# A nanobody against an HK97 gp10 family phage protein

The target, an HK97 gp10 family phage protein from Sphingobacterium (possibly one domain of it): MAKVTFKPMFNMSDIKEYINDFRAQINDHVISVLIDLATKAANDARSHAEFINHTHNLRSSIGAVVFKNGLIVHSDFKLSGNGGDGMAKGEQVSKENLPPKGIGMMLVAGEDYAFYVEAKDNKWVISGSSMRLEKVLERLV

The starting nanobody: EVQLVESGGGLVQAGGSLRLSCVASGIGARLKFMAWYRQPPGNERDWVATILDSSTSYADSVKGRFTVSRDNAKNTLYLQMNSLEPEDTATYYCWDVIKDIWGQGTLVTVSS

Here is the predicted structure of the unmutated complex.
Amino acid sequence: MAKVTFKPMFNMSDIKEYINDFRAQINDHVISVLIDLATKAANDARSHAEFINHTHNLRSSIGAVVFKNGLIVHSDFKLSGNGGDGMAKGEQVSKENLPPKGIGMMLVAGEDYAFYVEAKDNKWVISGSSMRLEKVLERLV
Amino acid sequence: EVQLVESGGGLVQAGGSLRLSCVASGIGARLKFMAWYRQPPGNERDWVATILDSSTSYADSVKGRFTVSRDNAKNTLYLQMNSLEPEDTATYYCWDVIKDIWGQGTLVTVSS
Repeated sequence: MAKVTFKPMFNMSDIKEYINDFRAQINDHVISVLIDLATKAANDARSHAEFINHTHNLRSSIGAVVFKNGLIVHSDFKLSGNGGDGMAKGEQVSKENLPPKGIGMMLVAGEDYAFYVEAKDNKWVISGSSMRLEKVLERLV
Repeated sequence: EVQLVESGGGLVQAGGSLRLSCVASGIGARLKFMAWYRQPPGNERDWVATILDSSTSYADSVKGRFTVSRDNAKNTLYLQMNSLEPEDTATYYCWDVIKDIWGQGTLVTVSS
């Protein structure tokens, strides 16, 4: 809870610093929550992959990333057996399809992806190349 | 205004170790959410590691070999790099994720 006092005396530069620090704290919290969401989404998708397809390449291609303005801040891909080619594919798909603006997370499986990203005015949207992965994200958020 | 300065790069043989530092200075400098990126020669920047308040994460290619840490008293972020491979050759940058501020980079060359 914010504390408001009459000390210290405020000027314009002090006010800007308070606002910037508050915004940074909000963004830190959002990123931490997105990392928890990304972990849950990736674990869920990997579990369902065992039901549908048993290849090490497919399982290794399943992962999630958290991003800010087109840059990765967290990645959760897990190697399964000798599925290194699958993991490289999943990582490539994530890098190629990052939204260039906003903070969000992306779920990847093979060549398919879906992301949950903050659009303008604090609106959050789900989009991607796969309705199945979009529905996974819808259940989690 | 916050500034980030990396140091500790240099030439090292494969299998060796190196510790990079990133010193934050200026009013409001804090090392809350920081990341390391690297840019191999002729390639794009790649994510290496991120440190948050209570957690760290690593790119799979460096997991188990690299450790990110922070000394808040010195406003310094560290990257301990062990078992270095020629593929780790790159310019390493620290990034303040929230403020979107980058350092100038420090070159690491790993020879075989």

The site joined a helical face of the target, from Glu17 to Ile35, to a strand region from Lys68 to Ser75. The binder's CDR1 lay against the helix and its framework against the strand, while CDR2 and CDR3 reached both. Numbering runs sequentially along each chain, without an antibody scheme. All structures and binding effects here came from computation, not measurement.

## Contacts across helix and strand

Carrying Ile27→Tyr + Phe33→Trp + Thr50→Val, the modelled complex appeared far less stable than the starting design, which remained the current lead. The binder's Phe33 had rested on the target's Asp28, and Thr50 had hydrogen-bonded to the target's Val73 backbone, which a valine side chain cannot do. The mutant had no reliable placement, so the cause stayed unclear.

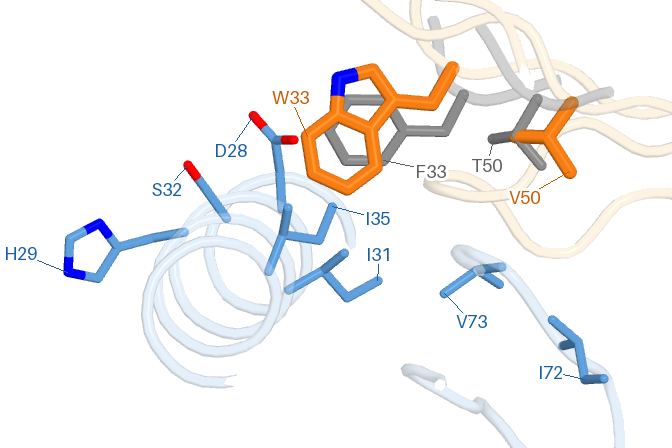
Phe33→Trp and Thr50→Val near the target's Asp28, Ile31 and Val73, with old side chains gray, new ones orange and target residues blue. Throughout, dashed lines are the polar contacts of just the one model drawn; the discussion ignores those that don't recur across predictions.

Ser57→Lys + Trp95→Met + Ile98→Leu left the binder's predicted hold much looser, with no dependable pose. In the current lead, Ser57 bonded to the target's His74, Trp95 covered its Leu71 and Val73, and Ile98 lay on its helix. Any of these contacts could have been disturbed.

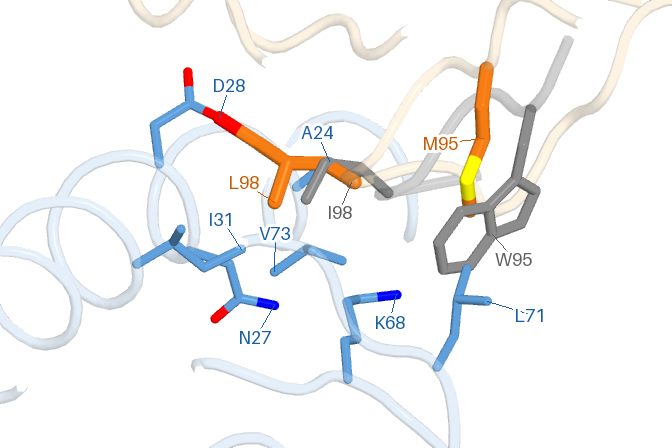
Ile98→Leu and Trp95→Met with the target's Ala24, Asn27, Asp28, Leu71 and Val73.

The Ser57→Asp + Ile98→Trp mutant's affinity was estimated to be far below the current lead's. Its position on the target was unresolved. Isoleucine had fitted against the target's Ala24, Asn27 and Asp28, where an indole may have been too bulky, though the new charge at 57 could also have contributed.

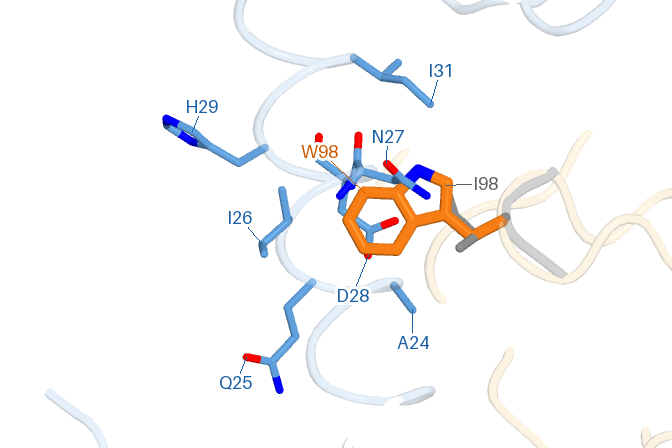
Ile98→Trp, overlaid on the earlier design's pose, beside the target's Ala24, Asn27 and Asp28.

Per the model, binding after Leu52→Glu + Trp95→Asp moved sharply downward, and no convincing complex emerged. Leu52 had touched the target's Ile35, and Trp95 its Leu71 and Val73. Carboxylates give up water reluctantly and probably made poor partners for these hydrocarbon surfaces.

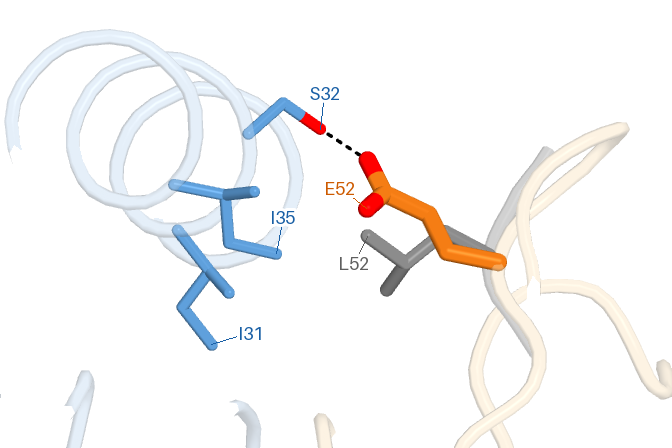
Leu52→Glu beside the target's Ile31, Ser32 and Ile35.

## The helix around Asp28 and the neighbouring strand

Adding Phe33→Tyr + Lys99→Arg was predicted to tighten binding, and this mutant became the current lead. Tyr33 kept phenylalanine's contact with the target's Asp28, hydrogen-bonded to that residue's backbone and also reached Ile31. Arg99 formed a salt bridge with the target's Asp21, whereas lysine had lacked a steady partner. Either could explain the gain.

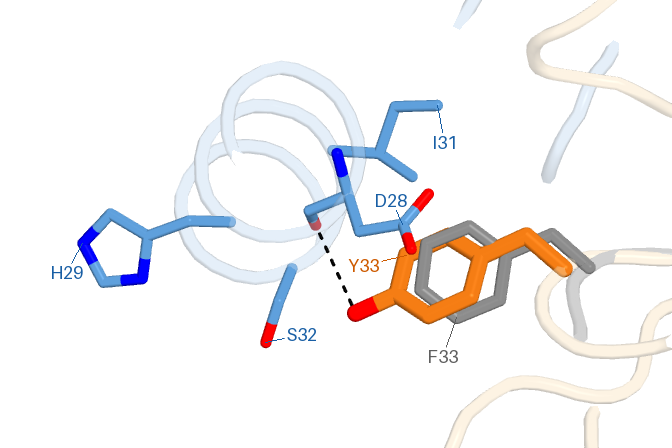
Phe33→Tyr among the target's Asp28, Ile31 and Ser32.

With Lys32→Tyr + Leu52→Asn + Ser55→Thr, the computed complex appeared far more stable, and all three were carried forward. Position 32 traded a salt bridge with the target's Asp28 for ring packing across Ala24, Gln25 and Asp28, plus a hydrogen bond to Asp21. Asn52 gave up the target's Ile35, but Tyr33 spread onto it and the target's Ser32. Position 55 stayed out of contact, and Arg99 lost its salt bridge. Broader aromatic coverage plausibly outweighed the lost charge pairs.

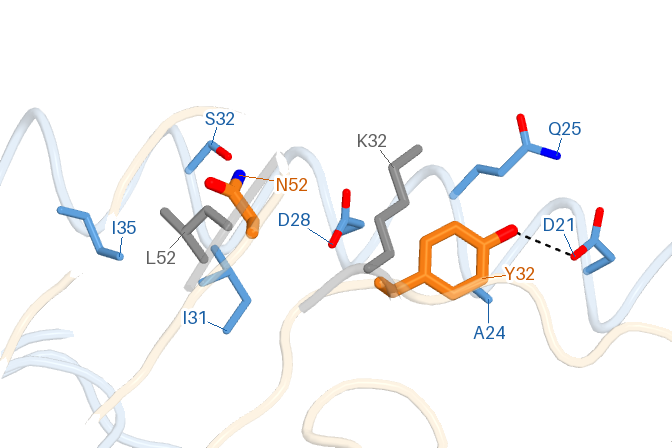
Lys32→Tyr and Leu52→Asn along the target's Asp21, Ala24, Gln25, Asp28, Ser32 and Ile35.

Ser54→Asp + Val97→Ile loosened the modelled hold relative to the current lead. Neither residue at 54 steadily touched the target, and Ile97 kept valine's backbone hydrogen bond to the target's Lys68 and its packing on Val73. The contacts did not explain the decline.

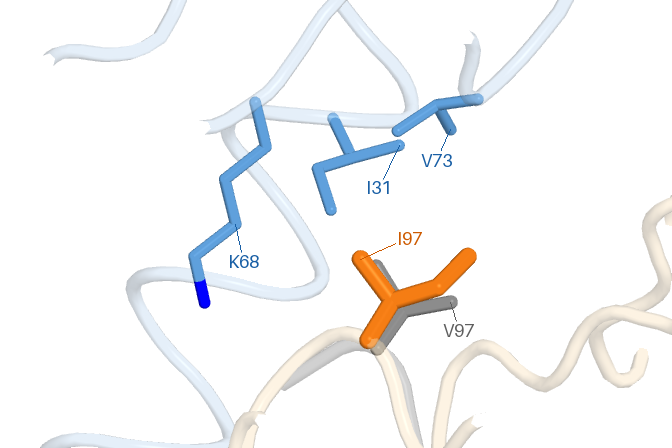
Val97→Ile near the target's Ile31, Lys68 and Val73.

For Tyr32→Asn + Trp95→Phe + Ile98→Leu, estimated affinity fell far below the current lead's, and the binder could not be placed with confidence. Asparagine lacked the ring that had covered the helix, and phenylalanine offered the strand less surface than tryptophan. Leucine changed the branching of a residue that by now also touched the target's Ile31 and bonded through its backbone to Lys68.

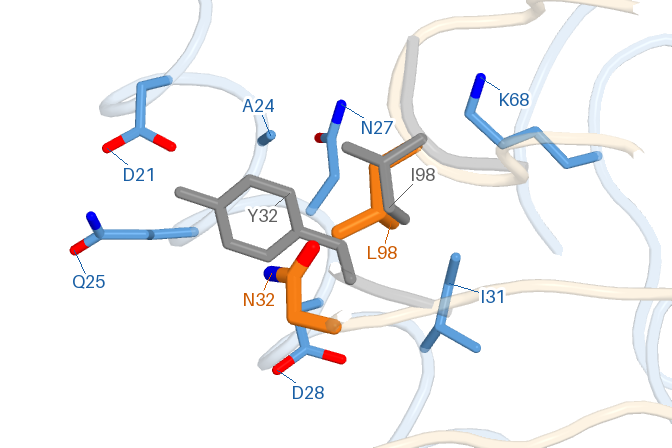
Ile98→Leu and Tyr32→Asn with the target's Asp21, Ala24, Asp28, Ile31 and Lys68.

Computed binding dropped steeply after Ser57→Gly + Ile98→Phe. Glycine lost serine's hydrogen bond to the target's His74 and only grazed that residue. Phe98 kept the helix contacts and extended to the target's Lys68 and Ile103, but its backbone bond to Lys68 disappeared. The binder's Tyr33 also shifted off the target's Asp28 and Ser32, suggesting a changed fit.

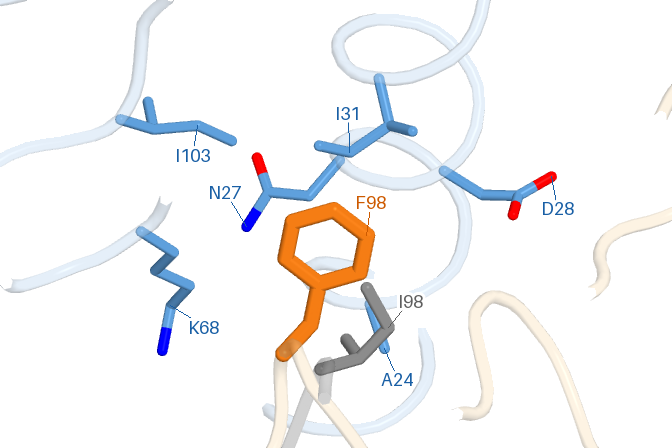
Ile98→Phe among the target's Ala24, Asn27, Asp28, Ile31, Lys68 and Ile103.

Introducing Ile27→Glu + Tyr32→Arg + Asn52→Met was expected to weaken binding greatly. Arg32 restored a salt bridge with the target's Asp28 but forfeited tyrosine's packing, again suggesting that coverage mattered more here than charge. Met52 touched the target's Ile35 while Tyr33 left it. Position 27 remained at the fringe.

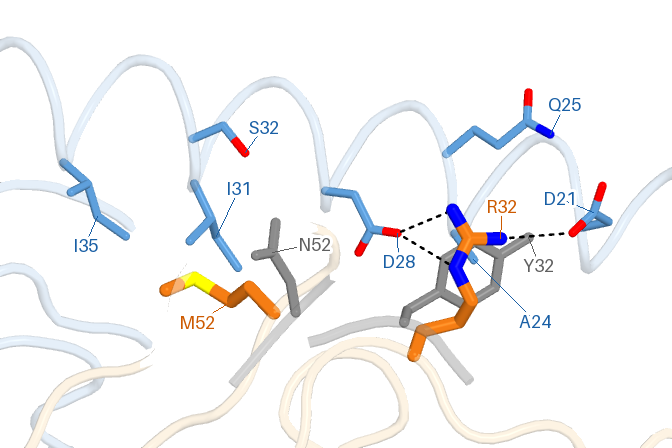
Tyr32→Arg and Asn52→Met beside the target's Asp21, Ala24, Asp28, Ser32 and Ile35.

## The strand at Val73 and the adjoining helix

Bearing Tyr33→His + Thr50→Val, the predicted complex looked much less stable than the current lead. His33 bonded to the target's Asp28 and still touched Ile31, but the smaller ring no longer reached Ser32 or Ile35. Val50 remained against the target's Val73 without threonine's hydrogen bond. Reduced coverage of the helix was one likely cost.

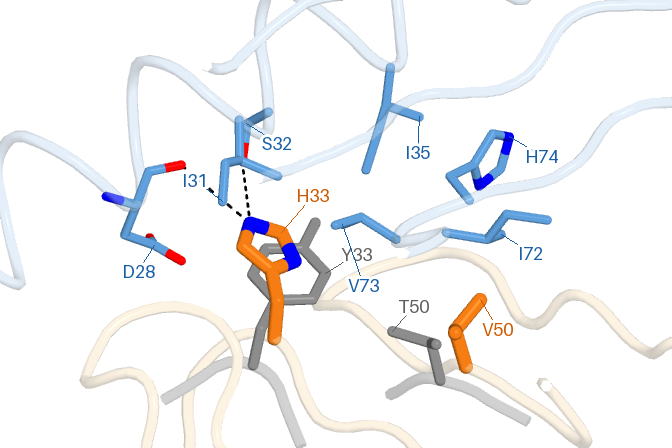
Tyr33→His and Thr50→Val with the target's Asp28, Ile31, Ile35 and Val73.

Ile98→Thr + Asp100→Pro left the computed hold far looser, and the mutant settled into no trustworthy pose. Threonine kept isoleucine's branching but offered the helix less hydrocarbon. Asp100 had only brushed the target's Lys68 and Asn69, though proline could have reshaped CDR3.

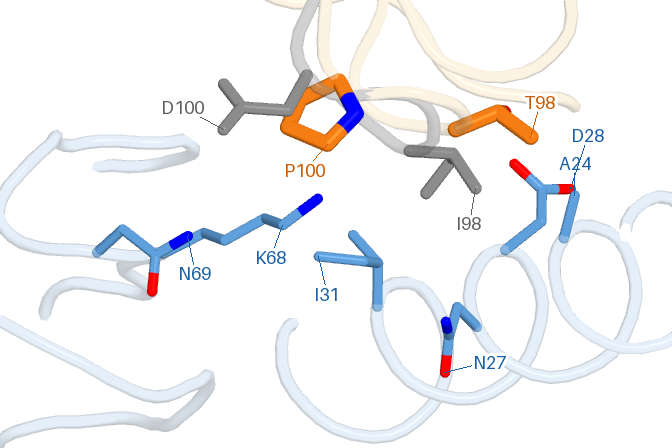
Ile98→Thr and Asp100→Pro, overlaid on the earlier design's pose, near the target's Asn27, Ile31, Lys68 and Asn69.

The affinity estimated for Thr50→Ser + Asp100→Ser was much lower than the current lead's. Ser50 kept the hydrogen bond to the target's Val73 backbone but lost threonine's packing, and Ser100 gained a bond to the target's Lys68. Tyr33 moved from the target's Asp28 and Ser32 toward Val73. These changes did not readily account for so large a loss.

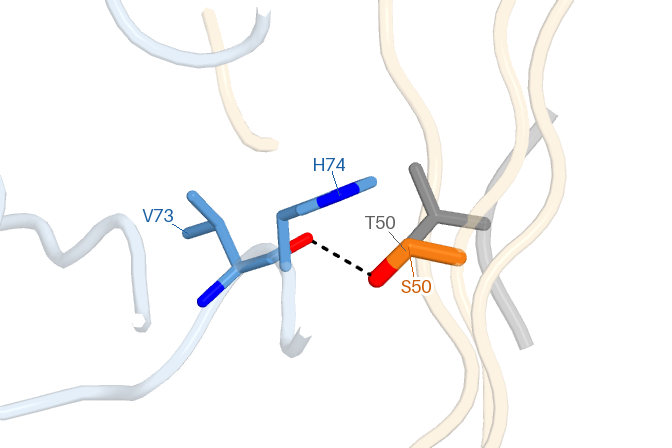
Thr50→Ser beside the target's Val73 and His74.

In the model, Thr50→Met + Ile98→Asp sent binding far downward and left the binding mode uncertain. Aspartate replaced a nonpolar residue next to the target's Asp28, inviting repulsion. Methionine may also have been too long for the space threonine had occupied against the target's Val73.

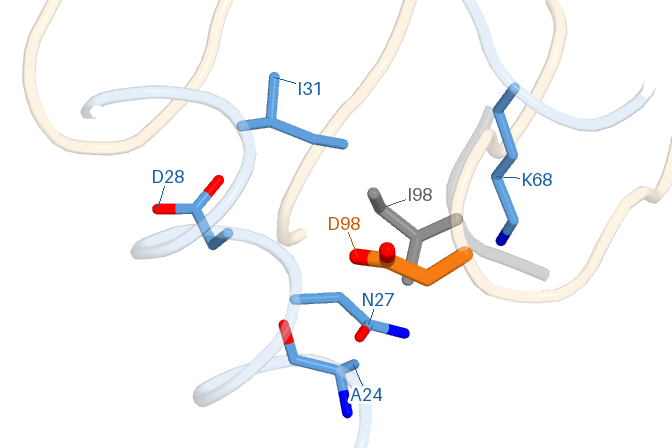
Ile98→Asp among the target's Ala24, Asn27, Asp28, Ile31 and Lys68.

Adding Tyr32→Phe + Thr50→Gly was predicted to strengthen binding, making this mutant the current lead. Phe32 kept the packing on the target's Ala24, Gln25 and Asp28 but lost the hydrogen bond to Asp21, which now formed a salt bridge with the binder's Arg30. Gly50 scarcely touched the target's Val73, and Tyr33 bonded to that backbone instead, loosening its contact with Asp28 and Ser32. Tyr33 had shifted similarly in the Ser50 mutant, so that move alone could not explain the gain.

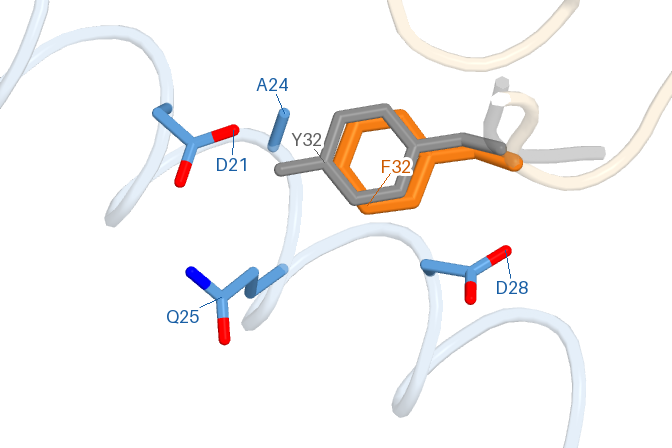
Tyr32→Phe against the target's Asp21, Ala24, Gln25 and Asp28.

## The CDR loops along the helix

Carrying Phe32→Met + Ser57→Phe + Ile98→Pro, the modelled complex appeared less stable than the current lead. Met32 touched the same helix residues as phenylalanine, though with a more flexible chain. Phe57 packed on the target's Ile35 and His74 but lost serine's hydrogen bonds to His74 and the Ser75 backbone. Pro98 kept the helix packing while its backbone bond switched from the target's Lys68 to Asn27. The lost polar contacts may have been the cost.

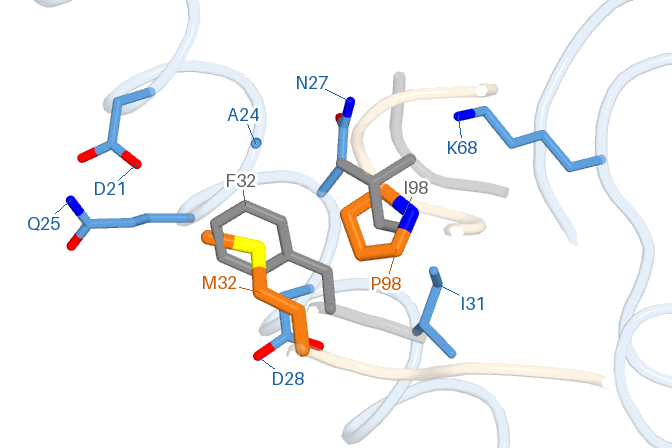
Ile98→Pro and Phe32→Met with the target's Ala24, Gln25, Asn27, Asp28 and Lys68.

Tyr33→Trp + Asn52→Lys made the predicted hold looser. Trp33 matched tyrosine's packing on the target's Ile31, Ile35 and Val73 but lost the hydrogen bond to the Val73 backbone, as did the binder's Trp47. Lys52 gained a salt bridge with the target's Asp28, which apparently did not compensate.

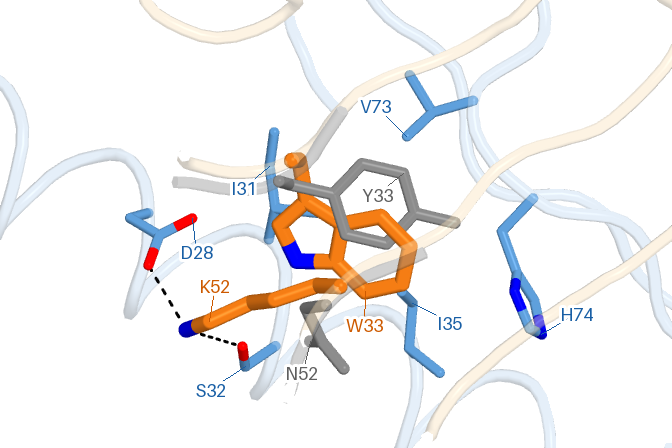
Tyr33→Trp and Asn52→Lys near the target's Asp28, Ile31, Ile35 and Val73.

The Val97→Leu + Ile98→Arg mutant's estimated affinity was far lower than the current lead's. Leu97 kept valine's contacts and added the target's Ile31. Arg98 paired with the target's Asp28 but lost Asn27, Ile31 and the backbone bond to Lys68, while the binder's Arg30 let go of the target's Asp21 and Gln25. The new salt bridge seemed a poor exchange for isoleucine's fit.

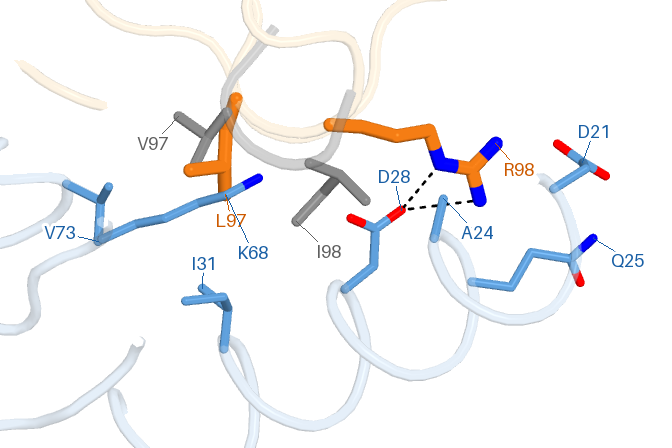
Ile98→Arg and Val97→Leu with the target's Ala24, Asp28, Ile31, Lys68 and Val73.

## The whole interface

The best design overall was the Tyr32→Phe + Thr50→Gly mutant, predicted to bind far better than the start and with a confidently modelled interface. Relative to the start, it carried Lys32→Phe + Phe33→Tyr + Thr50→Gly + Leu52→Asn + Ser55→Thr + Lys99→Arg.

Its sequence: EVQLVESGGGLVQAGGSLRLSCVASGIGARLFYMAWYRQPPGNERDWVAGINDSTTSYADSVKGRFTVSRDNAKNTLYLQMNSLEPEDTATYYCWDVIRDIWGQGTLVTVSS

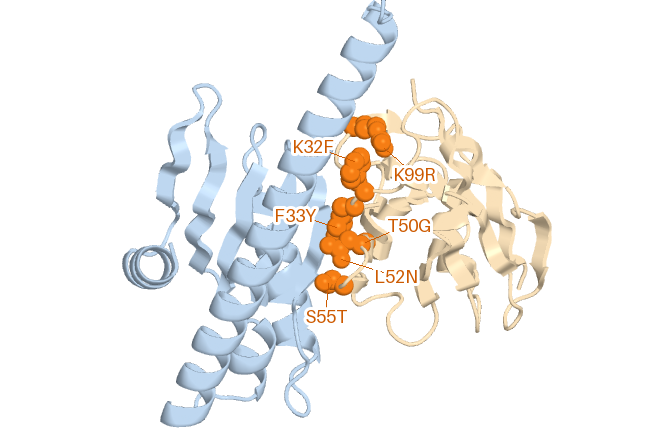
The final complex, with the target pale blue, the binder pale orange and side chains that differ from the start as orange spheres.

Because substitutions always came in groups, each preference is an inference. On the target's helix, the predictions favored an aromatic ring at binder position 32 over Ala24, Gln25 and Asp28, tyrosine at 33 spanning Ile31, Ile35 and the strand's Val73, and isoleucine at 98. The binder's Arg30 supplied a charge partner for the target's Asp21.

Along the strand, they favored keeping the binder's Trp95 and Val97 against the target's Val73, and Ser57 as a small hydrogen-bonding partner for His74. Glycine at 50 suited the design with Phe32. The framework's Tyr37, Trp47 and Trp102 also lined the strand but were never varied.

The predictions argued against replacing Ile98 or Trp95, even conservatively, against larger side chains at 50 or 97, and against acidic residues on nonpolar patches. They also disfavored giving up close packing on the helix for a salt bridge with the target's Asp28.